The target is a lipocalin/cytosolic fatty-acid binding domain-containing protein from Campylobacterales, possibly a single domain of it: MLELIGMIDLERYGGEWLEMARKPFYFQNKCIASKALYNDIEYKDGKPYKIKVRNSCVTKQGKINVSDGKAKIVGADNRSLSVSFSFFTDWMRKPNYEVLYLDKDYSQAVIGTLNKKYLWILSRKVLDRSAIEKLLEKAKAMGYDTTDIIYDDWEMLKQIKPSFLGI

The starting binder is a nanobody (VHH): EVQLVESGGGLVQPGGSLTLSCAASGSTSDILAMAWYRQAPGKKRELVAGISDDGDIYYMDSVKGRFTISRDNAKNSVYLQMNSLRAEDTAVYYCAAAVVRGPGNNKEYWGQGTLVTVSS

This is the structural model for those sequences.
């Protein structure tokens, strides 16, 4: 019945996630819609160790912005990721990416940070507003302030740059 | 983008002190951490000290008790107070910042470096 909040299978978690909503974030303030790609899992002693991250978005002007990085897996349950800077990650073992919710099918996720300053609602497919609001209620129940939510505009994206969705 | 400007390097005698400063400008609202690295001739760059946005602090073993990192959030600046300097502290010191770029993604920004020479 209920999805257990336990170990995440990072191979299943990998791939493309569309952003449905977020809290305000400076580097996304020009973005109408964003997505994240998680791939190329590196293993150490048979355990997931790092994962490649690509964040991309489209602006109102149709420009595609891309940022690449790596995240280090922190903890045994694969739910917590550390910011991946090659020089900082060994010292900063504090997670700054928390999977707060992941459905059984690995199709919808709620992502936050320990300081609750950042929040992202991710989905494999574009969701309607009521589905997004249900996910935001989960974050609110965990103490996130959801009064300042910014919703990605996938309808505008389809008009400006449909190839971003693979259409 | 984030720009980092170091200052405060120079020539100092063994046992002396210097304060390095690093001012961040540009898109500074999402800086997660700032750090000082150093690179001596013929050696690999090494992490000297770091400070996170919530106050966690790191020092490499050889500088602990001699160096102090601090931050002024109002000026978006980080400082490295270096006391009891030794010849082996001679290096180019670089300021670095870790900045949030998205869910699970951060980017490093680097300054140009400031030379510290500890010599008689």
């Amino acid at each position: 019945m209920l999805e257990l909040i336990g170990m995440i299978d990072l191979e299943r978690y990998g791939g493309e996630w569309l952003e449905m909503a977020r809290k305000p974030f400076y580097f996304q303030n020009k973005c109408i819609a964003s997505k994240a790609l998680y791939n190329d899992i590196e293993y150490k002693d048979g355990k997931p160790y790092k994962i490649k991250v690509r964040n991309s978005c489209v602006t109102k002007q149709g420009k595609i912005n891309v940022s690449d990085g790596k995240a280090k897996i922190v903890g045994a349950d694969n739910r917590s990721l550390s910011v991946s800077f090659s020089f900082f990650t060994d010292w900063m073992r504090k997670p700054n990416y928390e999977v707060l919710y992941l459905d059984k099918d690995y199709s919808q996720a709620v992502i936050g940070t320990l300081n609750k300053k950042y929040l992202w609602i991710l989905s494999r497919k574009v969701l309607d507003r009521s589905a997004i609001e249900k996910l935001l209620e989960k974050a609110k129940a965990m103490g996130y302030d959801t009064t300042d939510i910014i919703y990605d505009d996938w309808e505008m994206l389809k008009q400006i740059k449909p190839s971003f969705l693979g259409i | 983008e984030v720009q980092l400007v170091e200052s405060g390097g120079g020539l100092v005698q063994p046992g002396g002190s210097l304060t390095l400063s690093c001012a961040a400008s540009g898109s500074t609202s999402d800086i997660l951490a700032m750090a000082w690295y150093r690179q001596a001739p013929g050696k690999k760059r090494e992490l000297v000290a770091g400070i996170s946005d919530d106050g966690d602090i790191y020092y490499m073993d050889s500088v602990k008790g001699r160096f102090t990192i601090s931050r002024d959030n109002a000026k978006n600046s980080v400082y490295l107070q270096m006391n009891s300097l030794r010849a082996e502290d001679t290096a180019v010191y670089y300021c670095a910042a870790a900045v949030v770029r998205g869910p699970g993604n951060n980017k490093e920004y680097w300054g140009q470096g400031t030379l510290v020479t500890v010599s008689s």

The site combines target strands carrying Tyr38, Asn55, Tyr97 and Trp120 with aromatic loops at Phe25 to Phe27 and Phe85 to Trp91. The binder's CDR3 reaches the strands, CDR1 lies near target Phe25 and Tyr118, and CDR2 faces target Trp91 and Lys94. Numbering is sequential along each chain rather than by an antibody scheme. All structures and binding effects here are computed, not measured.

## Variant 1: Ala97Pro

Ala97, in the binder's CDR3, only grazes target Phe85. With proline there, the nanobody is predicted to bind worse than the start, which remains the running best. No reliable pose emerges, though proline may disturb the backbone at the base of CDR3.

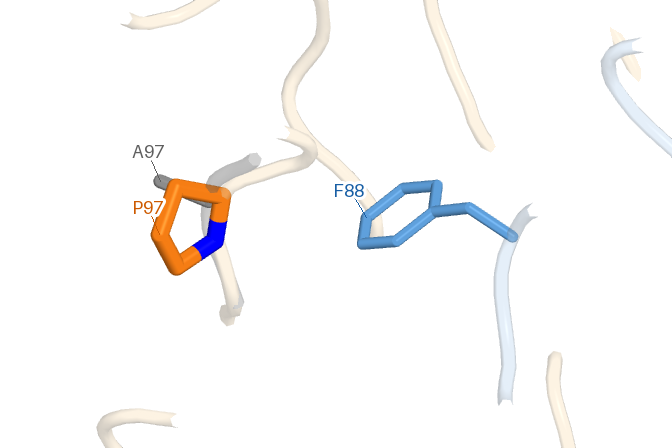
Ala97Pro laid onto the earlier pose near target Phe88, with the old side chain gray, the new one orange and target residues blue. Here and below, any dashes link polar atoms that lie close in one sampled model; a bond that most other predictions lack is treated as absent in the text.

## Variant 2: Ala33Tyr

Ala33 in CDR1 rests against target Phe88 and Met92. Tyrosine is disfavored by the calculation, so alanine stays. The complex cannot be modelled with confidence, but a plausible reason is that the ring needs more room than this loop allows.

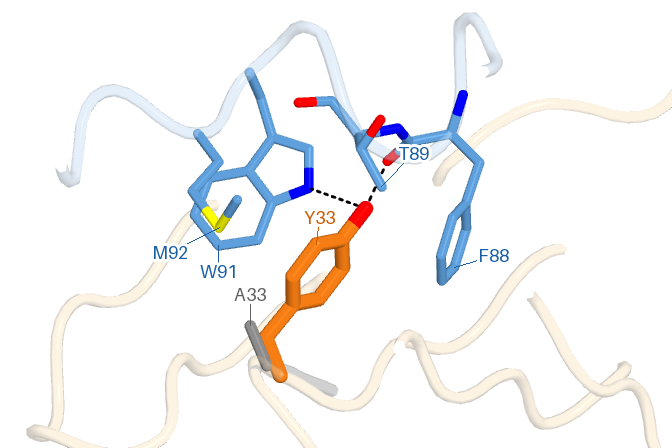
Ala33Tyr with target Phe88, Thr89, Trp91 and Met92.

## Variant 3: Ser27Leu

Ser27 in CDR1 contacts target Tyr26 and Phe27. Leucine is predicted to be neutral and is not kept. A hydrophobic side chain could suit these rings, but there is no dependable pose to show whether it reaches them.

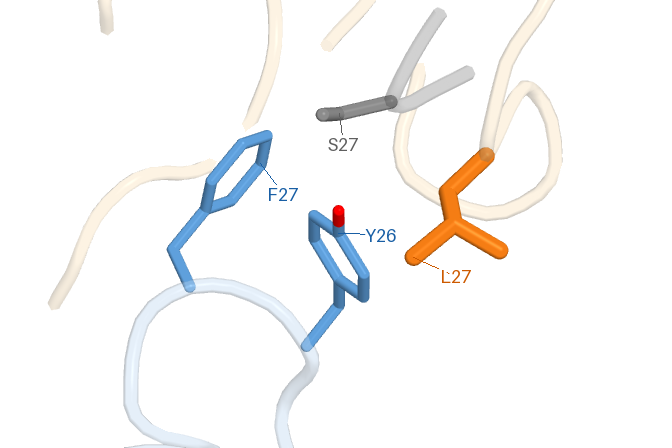
Ser27Leu beside target Tyr26 and Phe27.

## Variant 4: Asp56Glu

Asp56 in CDR2 forms a salt bridge with target Lys94. Predicted affinity is higher with glutamate, and this variant becomes the running best.

Glu56 keeps the charge and adds reach, yet here it only brushes target Trp91, Arg93 and Lys94, while binder Ala33 loses contact with target Met92. These contacts do not explain the gain.

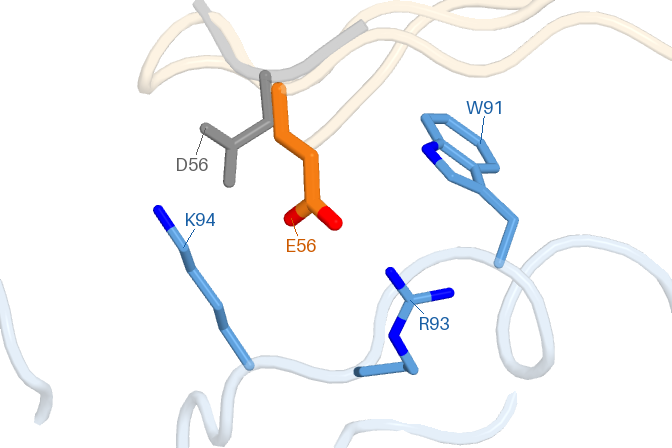
Asp56Glu with target Trp91, Arg93 and Lys94.

## Variant 5: Tyr109Ile

Tyr109 in CDR3 makes marginal contact with target Phe27. The substitution is predicted to be deleterious and is dropped. Without a trustworthy pose the cause is uncertain, although the tyrosine may help support CDR3 itself.

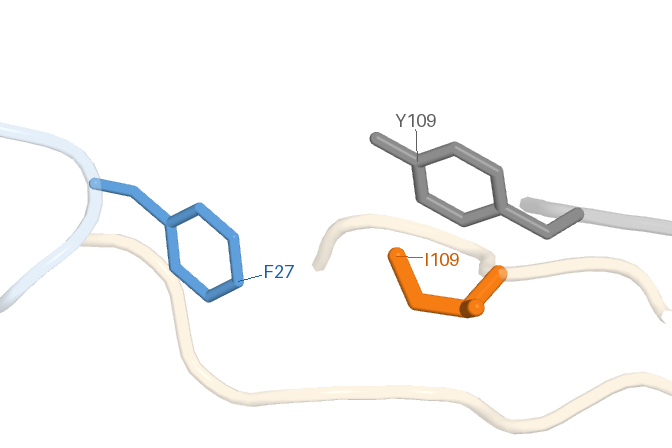
Tyr109Ile near target Phe27.

## Variant 6: Asn106Ala

Asn106 in CDR3 sits against target Val83. The calculation favors alanine, which joins Glu56 in the running best.

Ala106 contacts both Val83 and Phe85 of the target, a hydrophobic patch that probably suits a methyl group better than a polar amide. Elsewhere, binder Ser27 gains contact with target Phe27, and binder Asp30 loses its hydrogen bond to the backbone of target Tyr26.

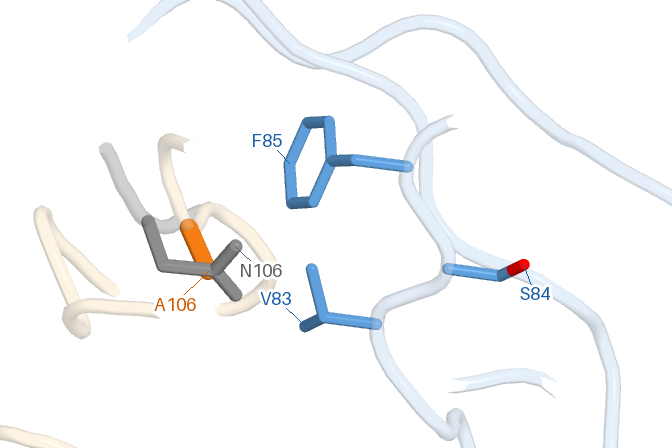
Asn106Ala with target Val83, Ser84 and Phe85.

## Variant 7: Arg101Ala

Arg101 in CDR3 leans on target Phe27. The alanine variant is predicted to bind better and is carried forward.

Ala101 still touches that ring, suggesting that arginine's charge was a burden here. Binder Asp30 regains its bond to target Tyr26, and binder Glu56 now meets target Met92 and Arg93, although binder Ser27, Leu32 and Val99 lose some packing.

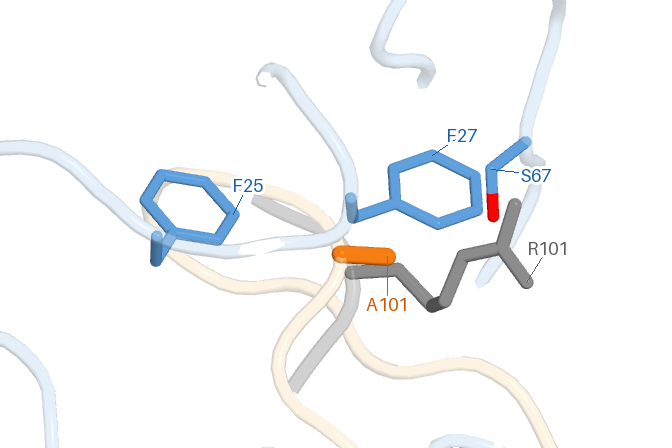
Arg101Ala with target Phe25, Phe27 and Ser67.

## Variant 8: Asn105Ile/Glu108Pro

Both positions are in CDR3. Asn105 lies against target Val53 and Asn55, hydrogen bonding to the latter and to the backbone of target Ser67. Glu108 contacts target Phe85 and hydrogen bonds to target Ser86. Predicted affinity is far lower for the pair, and neither is kept.

The pose shifts, placing Ile105 among target Asn55, Ser56, Cys57, Asn65 and Val66, and Pro108 against target Phe88. Both positions lose their hydrogen bonds, and CDR1 loses bonds to target Tyr26 and Lys117. This variant alone cannot assign the blame to either substitution.

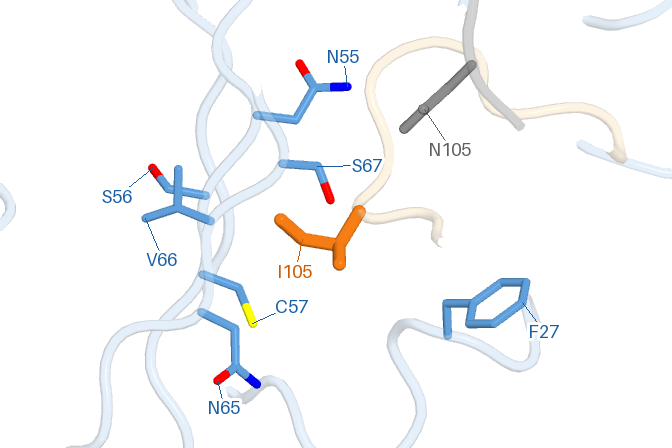
Asn105Ile, with the old binder laid onto the new pose, near target Asn55, Ser56, Cys57, Asn65 and Val66.

## Variant 9: Asp30Leu

Asp30 in CDR1 forms a salt bridge with target Lys117 and hydrogen bonds to the target's Tyr26 backbone and to Tyr118, which it also rests against. Leucine is strongly disfavored by the calculation, so aspartate stays.

Leu30 contacts target Phe25, Phe27 and Tyr118, but its side chain cannot make polar bonds. Binder Ser29 also loses its backbone bond to target Lys117. Hydrophobic contact appears to be a poor replacement for this network.

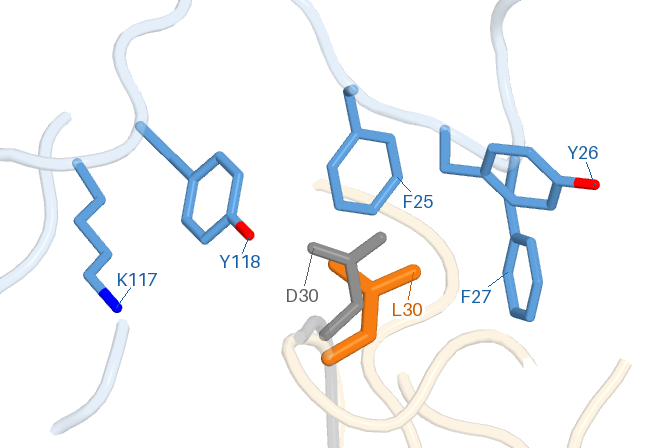
Asp30Leu with target Phe25, Tyr26, Phe27, Lys117 and Tyr118.

## Variant 10: Ala101Met

Ala101 in CDR3 touches target Phe27. Methionine leaves predicted affinity about the same, and the running best keeps alanine.

Met101 holds that contact and also reaches target Ser67. Since a long, uncharged side chain is tolerated, arginine's drawback was more likely charge than size.

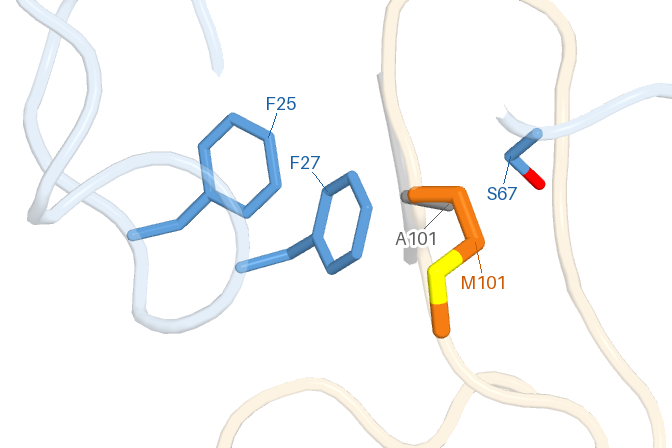
Ala101Met with target Phe25, Phe27 and Ser67.

## Variant 11: Asn105Ala

This substitution trims the CDR3 side chain that contacts target Val53 and hydrogen bonds to target Asn55 and Ser67. The variant is predicted to bind far worse and is set aside.

Ala105 only skims target Asn55, Val83 and Phe85. Packing and hydrogen bonds disappear together, probably leaving this part of the interface underfilled.

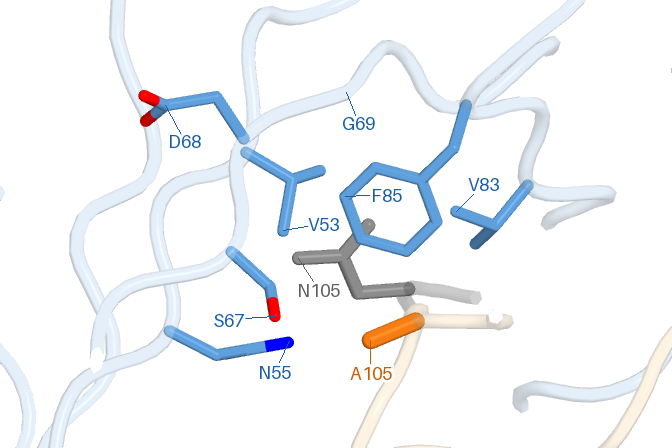
Asn105Ala with target Val53, Asn55, Ser67, Val83 and Phe85.

## Variant 12: Ile51Tyr/Asp54Gln

In CDR2, Ile51 grazes target Trp91 and Asp54 lies against target Lys94. Together the substitutions are predicted to be beneficial, and both enter the running best.

Tyr51 still hardly reaches target Trp91. Gln54 keeps the lysine contact and adds a hydrogen bond to the backbone of target Pro95. An amide can donate to a backbone carbonyl where a carboxylate cannot, which may contribute, but neither substitution is tested alone.

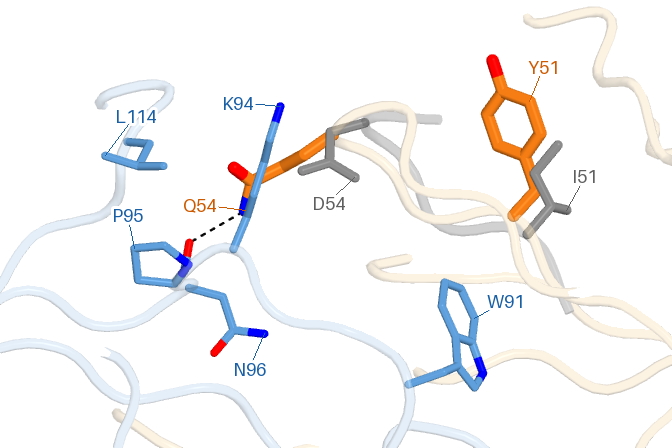
Ile51Tyr/Asp54Gln with target Trp91, Lys94, Pro95, Asn96 and Leu114.

## Variant 13: Asp30Trp

Asp30 in CDR1 contacts target Phe25 alongside its polar bonds to target Tyr26, Lys117 and Tyr118. With tryptophan, predicted affinity is much lower, and the running best stands.

Trp30 retains only packing against target Tyr118, and binder Tyr37 and Ala96 lose packing against target Phe88. As with leucine, the likely cost is the missing carboxylate.

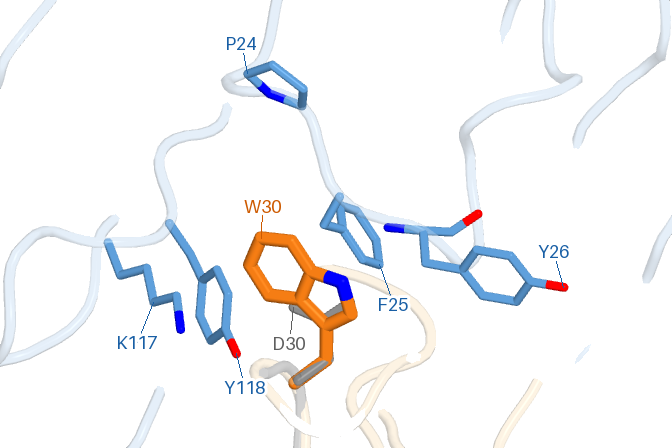
Asp30Trp with target Phe25, Tyr26, Lys117 and Tyr118.

## Variant 14: Met34Asp

Met34 in CDR1 has only a glancing contact with target Phe88. The calculation is indifferent to aspartate, and methionine stays.

Asp34 makes no consistent target contact, which fits a minor role at the interface. This position usually points into a nanobody's core, however, so a charge could still harm folding.

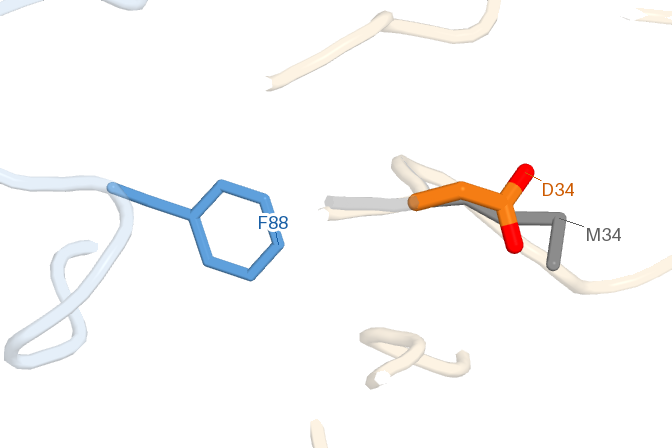
Met34Asp near target Phe88.

## Variant 15: Pro103Ile

Pro103 in CDR3 nestles against target Tyr97 and Trp120, while its backbone hydrogen bonds to target Tyr38. Isoleucine is predicted to be highly deleterious and is not adopted.

Ile103 still meets target Tyr97 and Trp120, but its backbone bond moves to target Asn55. Binder Val100 loses contact with target Trp120, and binder Gln54 loses its bond to target Pro95. Proline probably sets a loop shape that hydrophobicity alone cannot reproduce.

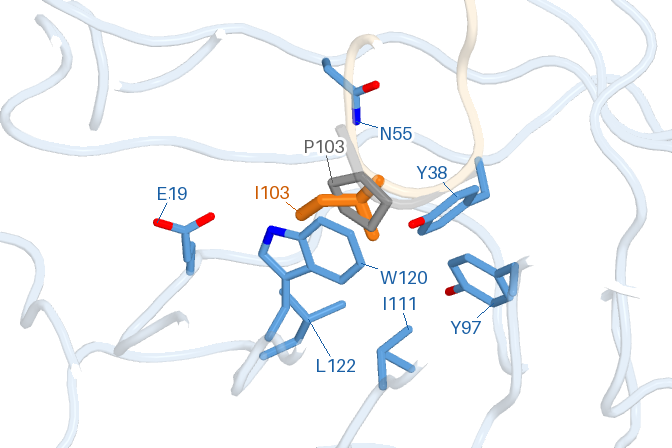
Pro103Ile with target Tyr38, Asn55, Tyr97 and Trp120.

## Variant 16: Glu56Trp

In the running best, Glu56 of CDR2 lies along target Trp91 through Lys94 and hydrogen bonds to the backbone of target Arg93 and Lys94. The tryptophan variant is predicted to bind worse, so glutamate remains.

Trp56 contacts target Trp91, Arg93 and Lys94 without those bonds. This loop seems to prefer a hydrogen bond acceptor that can reach its backbone, which could also explain glutamate's advantage over the shorter aspartate.

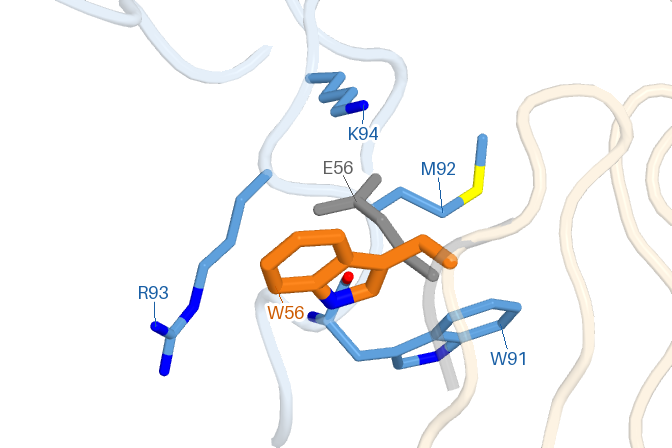
Glu56Trp with target Trp91, Met92, Arg93 and Lys94.

## Variant 17: Asn105Ile

Here isoleucine alone replaces Asn105, the CDR3 partner of target Val53, Asn55 and Ser67. It is predicted to be neutral, and asparagine is retained.

Ile105 gives up the hydrogen bonds but fits against target Val53, Asn55, Ser67, Asp68 and Gly69. That packing may compensate in a way alanine cannot. The result points to Glu108Pro, alone or in combination, as the problem in variant 8, although CDR2 also differs between the two backgrounds.

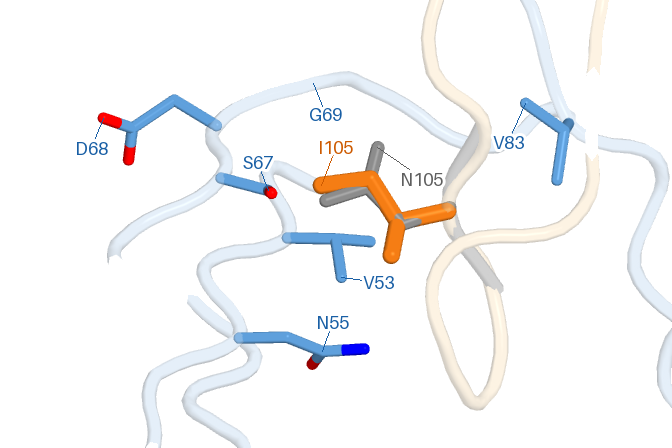
Asn105Ile with target Val53, Asn55, Ser67, Asp68 and Gly69.

## Variant 18: Pro103Phe

Phenylalanine replaces the CDR3 proline that contacts target Tyr97 and Trp120 and bonds through its backbone to target Tyr38. The calculation strongly disfavors it, and proline stays. No convincing pose is found, but the result again suggests a need for proline's compact, constrained ring.

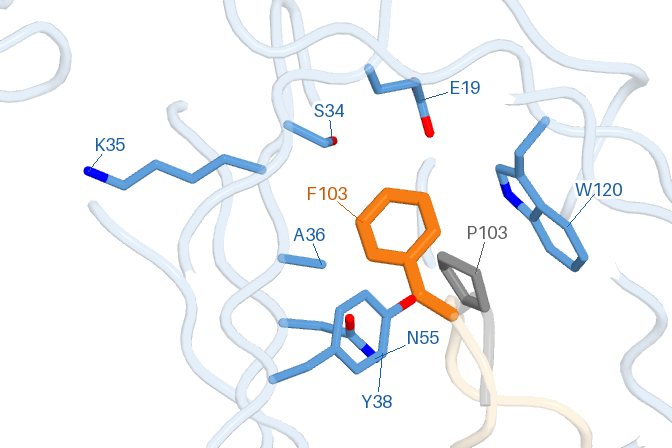
Pro103Phe with target Ala36, Tyr38, Asn55 and Trp120.

## The overall best design

The best design is variant 12, which carries Ile51Tyr/Asp54Gln/Asp56Glu/Arg101Ala/Asn106Ala. It is predicted to bind far better than the start, and its interface is modelled with confidence.

Its sequence is: EVQLVESGGGLVQPGGSLTLSCAASGSTSDILAMAWYRQAPGKKRELVAGYSDQGEIYYMDSVKGRFTISRDNAKNSVYLQMNSLRAEDTAVYYCAAAVVAGPGNAKEYWGQGTLVTVSS

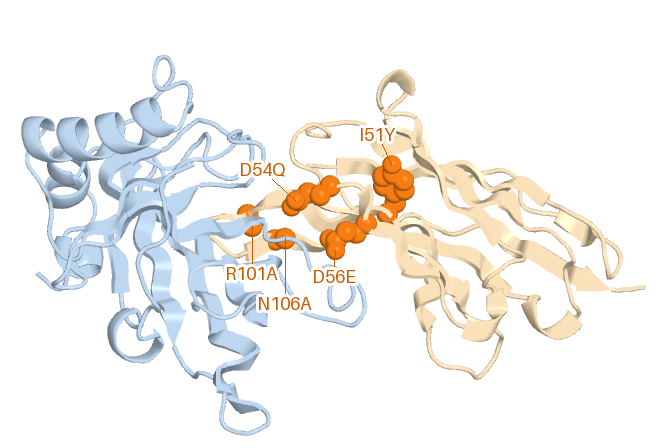
The whole final complex, with the target pale blue, the binder pale orange and side chains that differ from the start as orange spheres.

## What this target wants from a binder

The predictions lean most heavily on binder positions 30, 103 and 105. They favor aspartate at 30, bonded to target Tyr26, Lys117 and Tyr118, and proline at 103, against target Tyr97 and Trp120. Position 105 appears to need enough side chain to engage the strands around target Asn55, with asparagine and isoleucine about equal.

The calculations also favor alanine at 106, facing target Val83 and Phe85, and an uncharged residue at 101, beside target Phe27. In CDR2 they prefer Glu56, along the backbone of target Arg93 and Lys94, and the pair Tyr51 and Gln54.

The predictions argue against large hydrophobic replacements at binder positions 30, 56 and 103, tyrosine at 33, alanine at 105, isoleucine at 109, and proline at 97 or probably 108. Although the site is rich in aromatic rings, they favor compact packing and well-placed polar groups over added hydrophobic bulk.